# Editing a minibinder against a bacterial PIN domain-containing protein

A lone tryptophan sits among tyrosines and phenylalanines on a mostly helical face of the target, a bacterial PIN domain-containing protein. Here an 87-residue minibinder against that face is edited round by round, always starting from the best design so far. Every structure and outcome reflects a computer model's reading of the interface, and none comes from an experiment.

Target sequence: MKDKFIDTNLWVYLYSSDSKALKVRELFHDIFPEIIISSQVLGELYNVIIKKNIKPAKDARVIVSDIAKYHTVVSIASRDVLKAVHLSEKYSFSYWDSLIIASAINNNCNILYSEDMQHRQKIENVLTIVNPFK

Starting binder sequence: GKKKKKKGSKKFKKLKKGENFKQLLKFIIFLLKVFLYSILSFIDVIIEELEEEEEEEEEENEEEIEKLKKIRKDIYEILEEIHKADE

Co-folded model of the target and the binder:
């Protein structure tokens, strides 16, 4: 069984009034229970919710806590950082995007769902980046 | 003759259904909360729009804003009850 890693903006859409929220809910239904998020992405989600005024800080705290309660949140370890450095150099991703990709690979994900990375790019022959809006 | 071990393997799959049901329930609760937070976002957008409209609509907008605020309060109470039930 291979898991699906969900990038920050998709989590953001779920809690917003954006029309893309429906597409993300359908995606979650289709891939349940194979949903993975990392502690890095969980923290990014909190910051985006606050920065974009999507929810009051109290709600943002509850949302982050709910995700940790209802989904698998994987930790960032030194092996993830080392792989991210390698991927950043090889693929010219930003370090932070490379860390998301590294975490997905190191936690046996076969798909990373992301709006901002290149749709259908295959990383290390094991991970495919998919933009669910294309 | 250990054909019974094969039938035992199917029984193990049925026993795991209970764990799959608990997992499904958690997912349904997650989706319910997501939906409620999405509705809160729509309510806040509508309230903001009504507060920015011109004076001739002021009395009607005030009544609708108060209805929306009551619904928003009710939704937060529902979220709190879900949290208590899920503890």
């Amino acid at each position: 069984m291979k898991d699906k890693f969900i990038d920050t903006n998709l989590w953001v859409y779920l809690y917003s009034s954006d029309s893309k929220a429906l597409k993300v809910r359908e995606l979650f239904h289709d891939i349940f229970p194979e949903i993975i998020i990392s502690s890095q992405v969980l923290g990014e989600l909190y910051n985006v919710i606050i920065k974009k005024n999507i929810k009051p800080a109290k709600d943002a705290r509850v949302i982050v806590s709910d995700i940790a309660k209802y989904h698998t949140v994987v930790s960032i370890a030194s092996r993830d950082v080392l792989k991210a450095v390698h991927l950043s150099e090889k693929y010219s991703f930003s370090y932070w995007d490379s860390l998301i990709i590294a975490s997905a690979i190191n936690n046996n994900c076969n798909i990373l769902y992301s709006e901002d990375m290149q749709h259908r790019q295959k990383i290390e022959n094991v991970l495919t980046i998919v933009n669910p809006f294309k | 003759g250990k054909k019974k071990k094969k039938k035992g393997s199917k029984k193990f799959k049925k026993l795991k259904k209970g764990e799959n049901f608990k997992q499904l329930l958690k997912f349904i609760i997650f989706l319910l909360k997501v939906f409620l937070y999405s509705i809160l976002s729509f309510i806040d957008v509508i309230i903001e729009e009504l507060e920015e409209e011109e004076e001739e609509e002021e009395e009607e907008n005030e009544e609708e804003i108060e209805k929306l605020k009551k619904i928003r309060k009710d939704i937060y109470e529902i979220l709190e009850e879900i949290h208590k039930a899920d503890e």

The binder's first helix lies along the site, with its F30 against that tryptophan, target W11. From the second helix, binder Y76 reaches target D59, and binder D86 reaches target K69 and Y70.

## Round 1: K26R

Benchmarked against the starting design, the K26R variant ranks about equally for predicted binding. In the first helix, either long, positive side chain hydrogen bonds to the backbone of target K69 and rests on target Y70. Lysine stays.

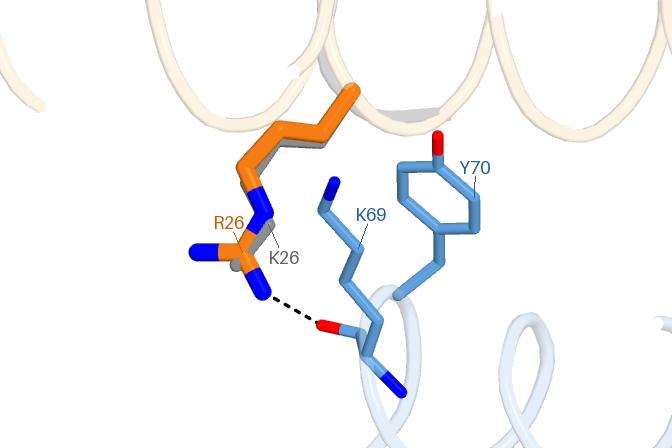
K26R beside target K69 and Y70, with the old side chain in gray, the new one in orange and target residues in blue. The close-ups each come from a single predicted structure, whose polar contacts are dashed; the text follows the consensus of the predictions, so the two can differ.

## Round 2: L24I

For the L24I variant, predicted affinity stays about level. Isoleucine leans on target F32 as leucine does, which suggests that this hydrophobic contact accepts either branching pattern. The edit is dropped.

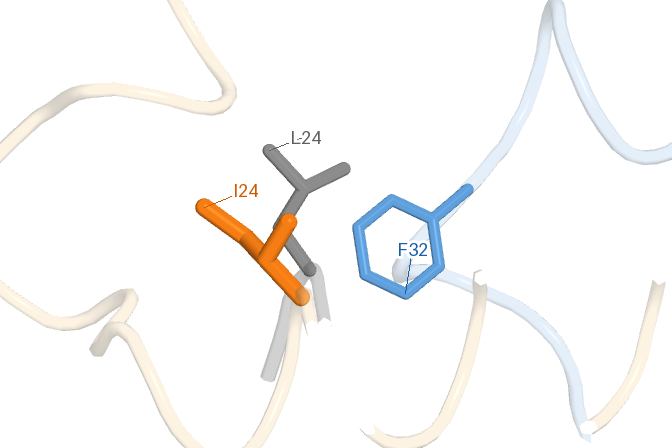
L24I next to target F32.

## Round 3: V34A

Following V34A, modelled binding is enhanced. Valine, in the first helix, touches target L14 and Y15, while alanine keeps only Y15. Its neighbors gain, however: binder F30 now reaches target L14, binder F35 meets target R25, and binder S38 meets target Y15. The smaller side chain probably lets the helix settle closer. V34A is carried forward.

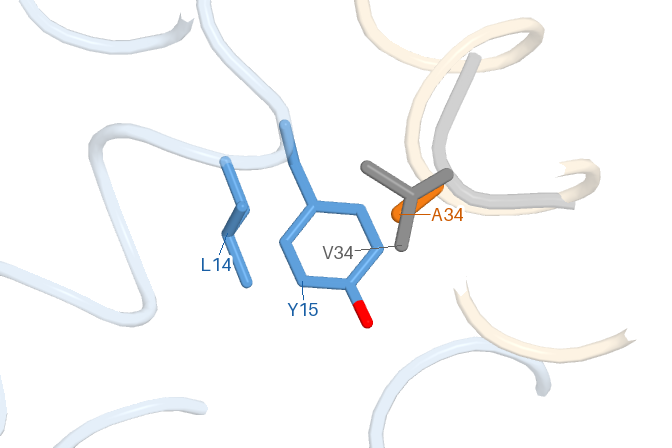
V34A with target L14 and Y15.

## Round 4: Y37Q

Y37Q yields a binder expected to grip about as firmly as the best design so far. Glutamine preserves this first-helix position's contacts with target Y15, K55, D59 and I63, including the backbone hydrogen bond to K55. It adds another hydrogen bond to K55 without evident benefit, and is not kept.

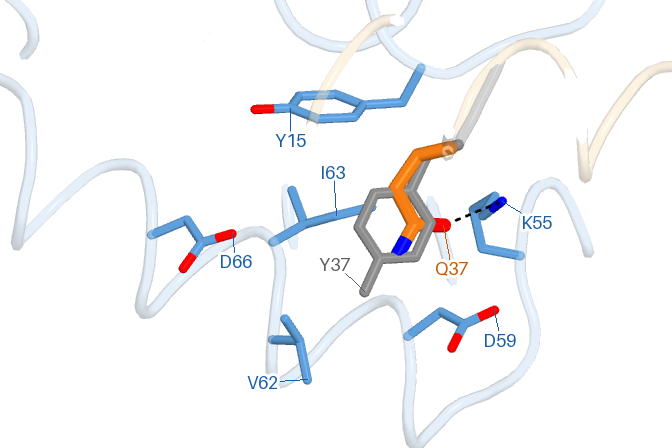
Y37Q among target Y15, K55, D59 and I63.

## Round 5: K26Y/F27S/K33S

Against the best design so far, K26Y/F27S/K33S ranks lower for predicted binding. Binder Y26 still lies on target Y70. Where binder F27 spans target F28, H29, F32 and H71, serine retains only F32, and binder S33 gives up the salt bridge to target D66. Lost aromatic packing is a plausible cause, though no edit is isolated. The set is discarded.

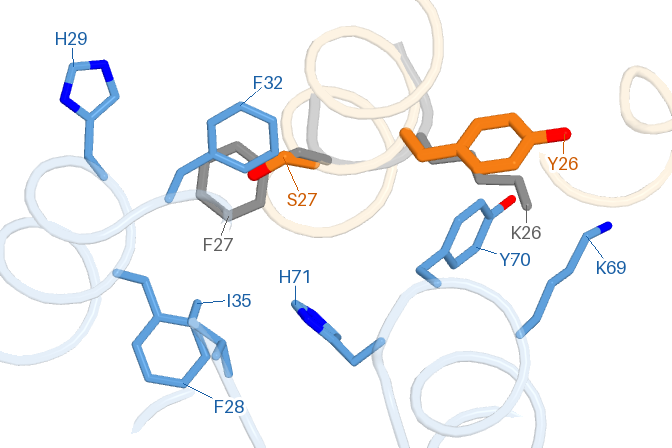
F27S and K26Y near target F28, H29, F32 and Y70.

## Round 6: A34Y/F35M/Y37N

For A34Y/F35M/Y37N, predicted affinity falls sharply. The binder can no longer be placed reliably, so its new contacts are unknown. Binder A34 sits against target Y15, where a tyrosine may not fit, but the other edits could also disturb packing on target R25 and around target K55. None is kept.

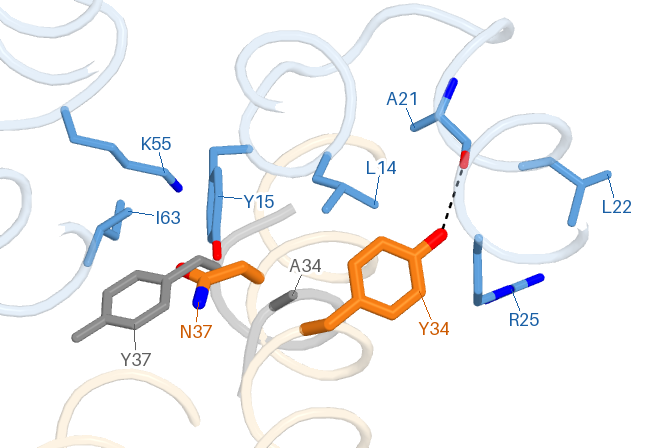
Y37N and A34Y with target L14, Y15, R25 and K55.

## Round 7: F27Y/Y37Q/V45D

Following F27Y/Y37Q/V45D, computed binding is essentially unaltered. Binder Y27 holds target H29 and F32 but loses F28 and H71. Binder Q37 again adds a hydrogen bond to target K55, and binder D45 forms one with target S17, which valine only grazes. Gains and losses may cancel, and the design stays as it is.

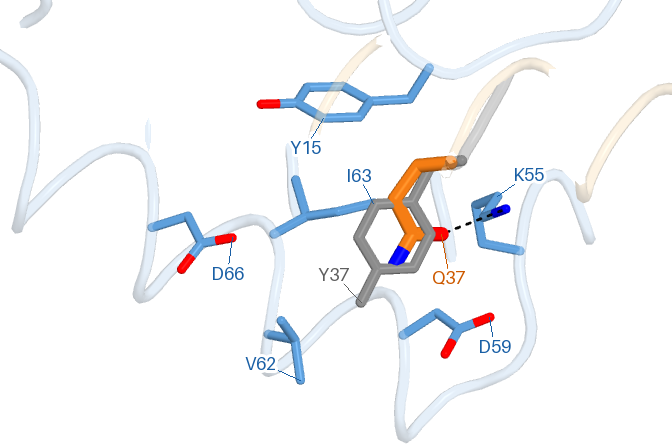
Y37Q facing target Y15, K55, D59 and I63.

## Round 8: I29R/F35E/L40Q

I29R/F35E/L40Q yields a binder predicted to hold the target less firmly. Arginine largely forfeits the contact of binder I29 with target Y70. Binder E35 still meets target R25, and position 40 only brushes target K55 either way. Elsewhere, binder Y76 lets go of target D59. Losing hydrophobic cover on Y70 may contribute, and the edits are set aside.

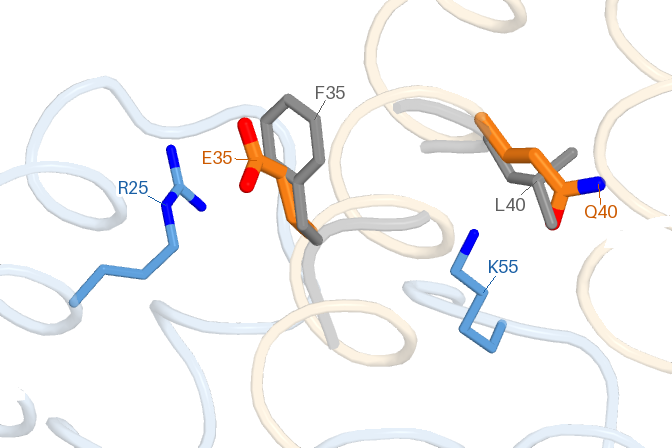
F35E and L40Q with target R25 and K55.

## Round 9: F30K/K33I/F42L

Compared with the best design so far, F30K/K33I/F42L ranks far lower for predicted binding, and no dependable pose emerges. Binder F30 normally nestles among target W11, L14, F28, Y70 and H71, and burying a charge in that largely aromatic pocket is probably costly. The accompanying edits remove the salt bridge to target D66 and change the residue on target S17. All are rejected.

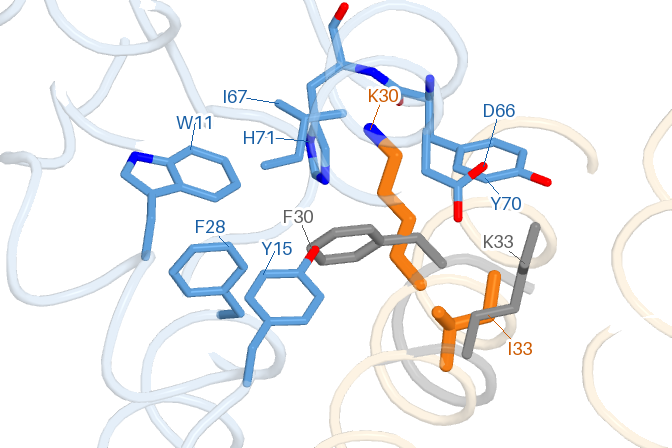
F30K and K33I laid onto the earlier design's pose, near target W11, F28, D66 and Y70.

## Round 10: F30Q/A34W/Y37D

For F30Q/A34W/Y37D, expected affinity drops steeply, leaving the binder's placement uncertain. Judging from the old contacts, each edit is suspect: glutamine brings a polar group to the pocket at target W11, tryptophan may crowd target Y15, and aspartate could repel target D59. The variant is abandoned.

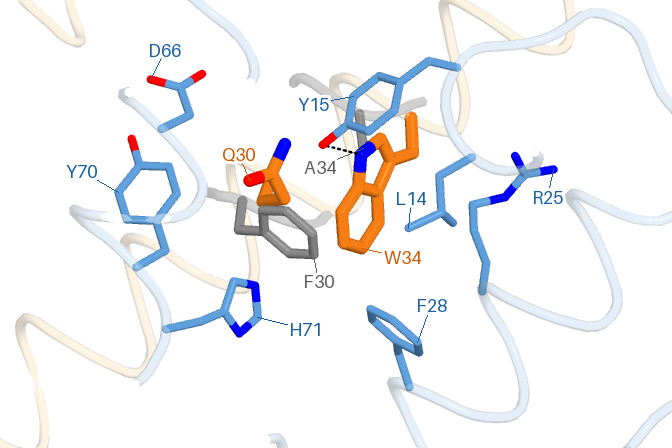
F30Q and A34W with target L14, Y15, F28 and Y70.

## Round 11: Y37H

After Y37H, modelled binding is much the same. Histidine lies against target Y15, K55, D59 and I63 as tyrosine does. The hydrogen bond to K55 also survives, as it comes from the binder's backbone and needs no particular side chain. Tyrosine remains.

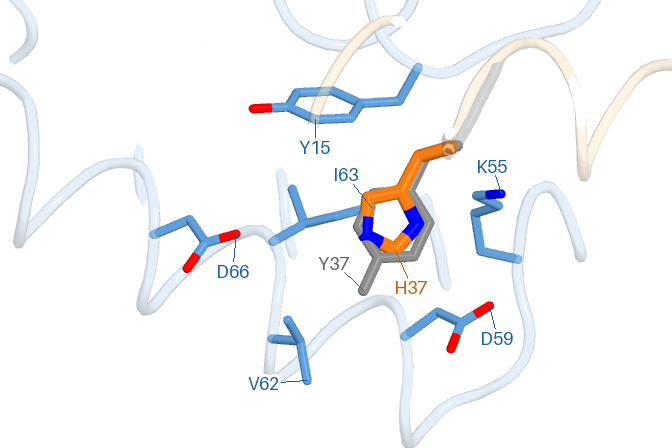
Y37H among target Y15, K55, D59 and I63.

## Round 12: F27Y/L31M/E58K

F27Y/L31M/E58K gives a binder whose predicted grip roughly matches the best design so far. Binder L31 hardly reaches target F28, whereas methionine lies against both R25 and F28. Binder Y27 gains a hydrogen bond to target H29 but again loses F28 and H71, possibly offsetting that extra packing. Position 58, in the second helix, makes no lasting target contact. Nothing is carried forward.

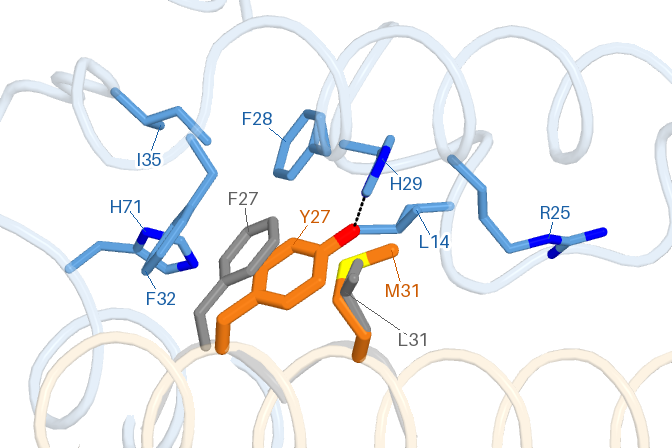
F27Y and L31M beside target R25, F28, H29 and F32.

## Round 13: Q23M/K26Q/F30R

Set against the best design so far, Q23M/K26Q/F30R ranks much lower for computed binding and has no trustworthy pose. Binder Q23 ordinarily touches target F32 and P33, and binder K26 touches target Y70. Those changes may matter, but this is the third large loss to include a polar or charged replacement for binder F30, suggesting that its pocket needs a hydrophobic occupant. The edits are dropped.

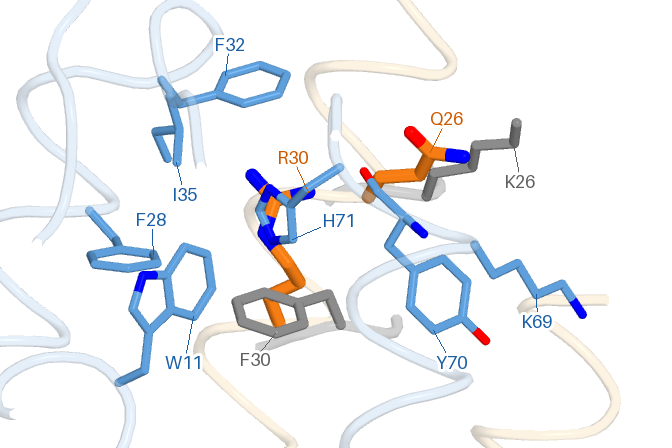
F30R and K26Q laid onto the earlier design's pose, near target W11, F28, K69 and Y70.

## Round 14: L24F/L31M/F42I

For L24F/L31M/F42I, predicted affinity rises. Binder F24 keeps the contact with target F32, and binder I42 keeps that with target S17. Flexible M31 now stretches across target R25, F28 and H29, while binder F30 picks up target I67.

Methionine makes the most visible change, yet it brings no net gain with different partners in round 12, so the credit belongs to the combination. All three edits are carried forward.

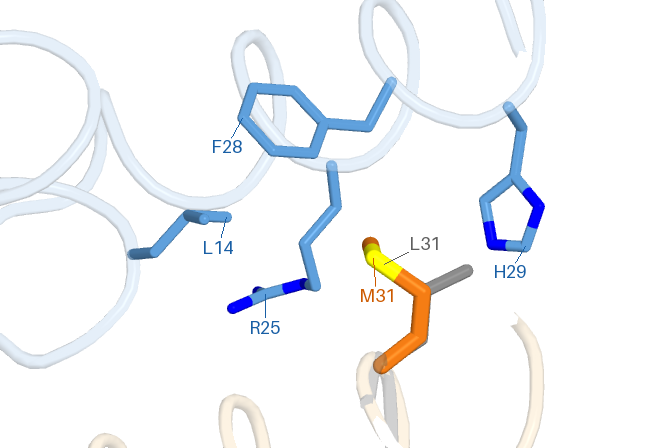
L31M with target L14, R25, F28 and H29.

## Round 15: Y37M/L40Q/I42V

Following Y37M/L40Q/I42V, predicted binding is about unchanged from the new best design so far. Binder M37 reproduces tyrosine's contacts, binder V42 still rests on target S17, and binder Q40 only skims target K55. Binder Y76 loses target D59, which suggests that this contact is dispensable. The edits are not adopted.

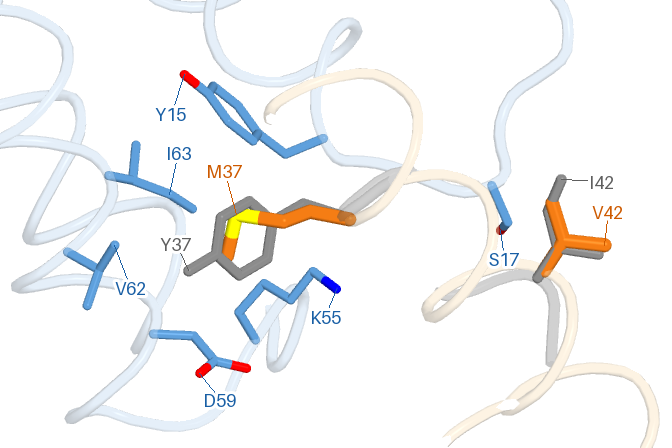
Y37M and I42V near target Y15, S17, K55 and D59.

## Round 16: K26R/K33L/F35E

K26R/K33L/F35E yields a binder expected to hold on about as firmly. Binder L33 trades the salt bridge with target D66 for packing on target Y70, while binder H83 forms a hydrogen bond to D66, perhaps compensating. Binder R26 bonds to the backbone of target K69, and binder E35 stays on target R25.

The set is not kept, but it is informative. F35E and L40Q have now each been tolerated in other company, making I29R the likeliest cause of the loss in round 8.

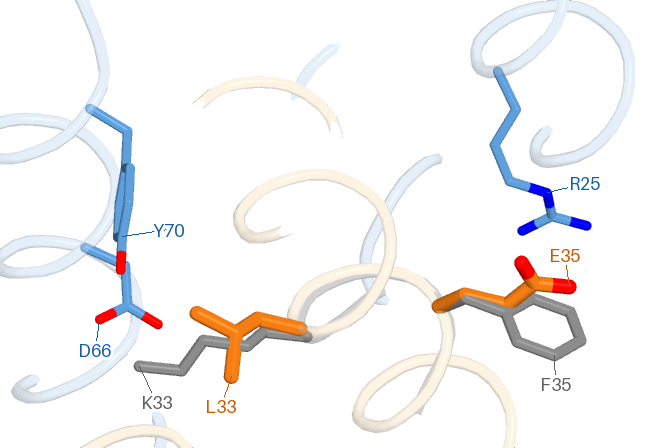
K33L and F35E with target R25, D66 and Y70.

## Round 17: I82V

Benchmarked against the best design so far, I82V ranks about equally for predicted binding. Neither side chain at this second-helix position consistently touches the target, so trimming it probably matters little to the interface. Isoleucine stays.

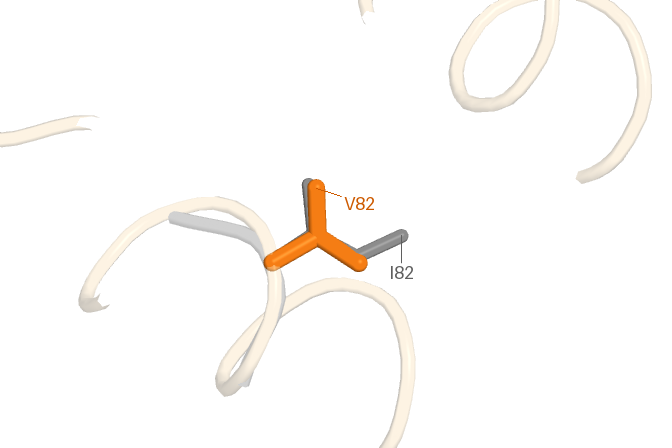
I82V, with no target residue close enough to be drawn.

## The resulting design: L24F/L31M/V34A/F42I

The best design overall combines the edits of rounds 3 and 14. It ranks above the start for predicted binding, and its interface is modelled with confidence.

Final binder sequence: GKKKKKKGSKKFKKLKKGENFKQFLKFIIFMLKAFLYSILSIIDVIIEELEEEEEEEEEENEEEIEKLKKIRKDIYEILEEIHKADE

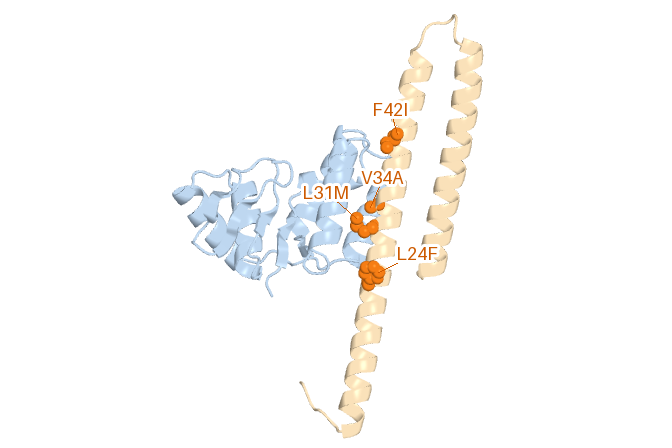
The whole final complex, with the target in pale blue, the binder in pale orange and the side chains that differ from the start as orange spheres.

## What this target wants from a binder

The predictions favor a helix that lays hydrophobic side chains across the target's aromatic patch. Binder F30 fills the pocket around target W11, binder F27 covers target F28, H29 and F32, and binder I29 rests on target Y70. Position 34 does best with a small alanine, the only gain traced to a single edit. Binder F24, M31 and I42 are favored as a group.

The more polar parts of the site appear more forgiving. Binder position 37 accepts tyrosine, glutamine, histidine or methionine, position 26 takes lysine or arginine, and the salt bridge from position 33 seems replaceable. Binder S38, S41 and D86 supply hydrogen bonds, though no edit tests them.

The predictions argue against polar or charged residues at binder position 30, large rings at 34, serine at 27 and arginine at 29, although each warning is inferred from combined edits. Overall, they favor closer packing over extra hydrogen bonds.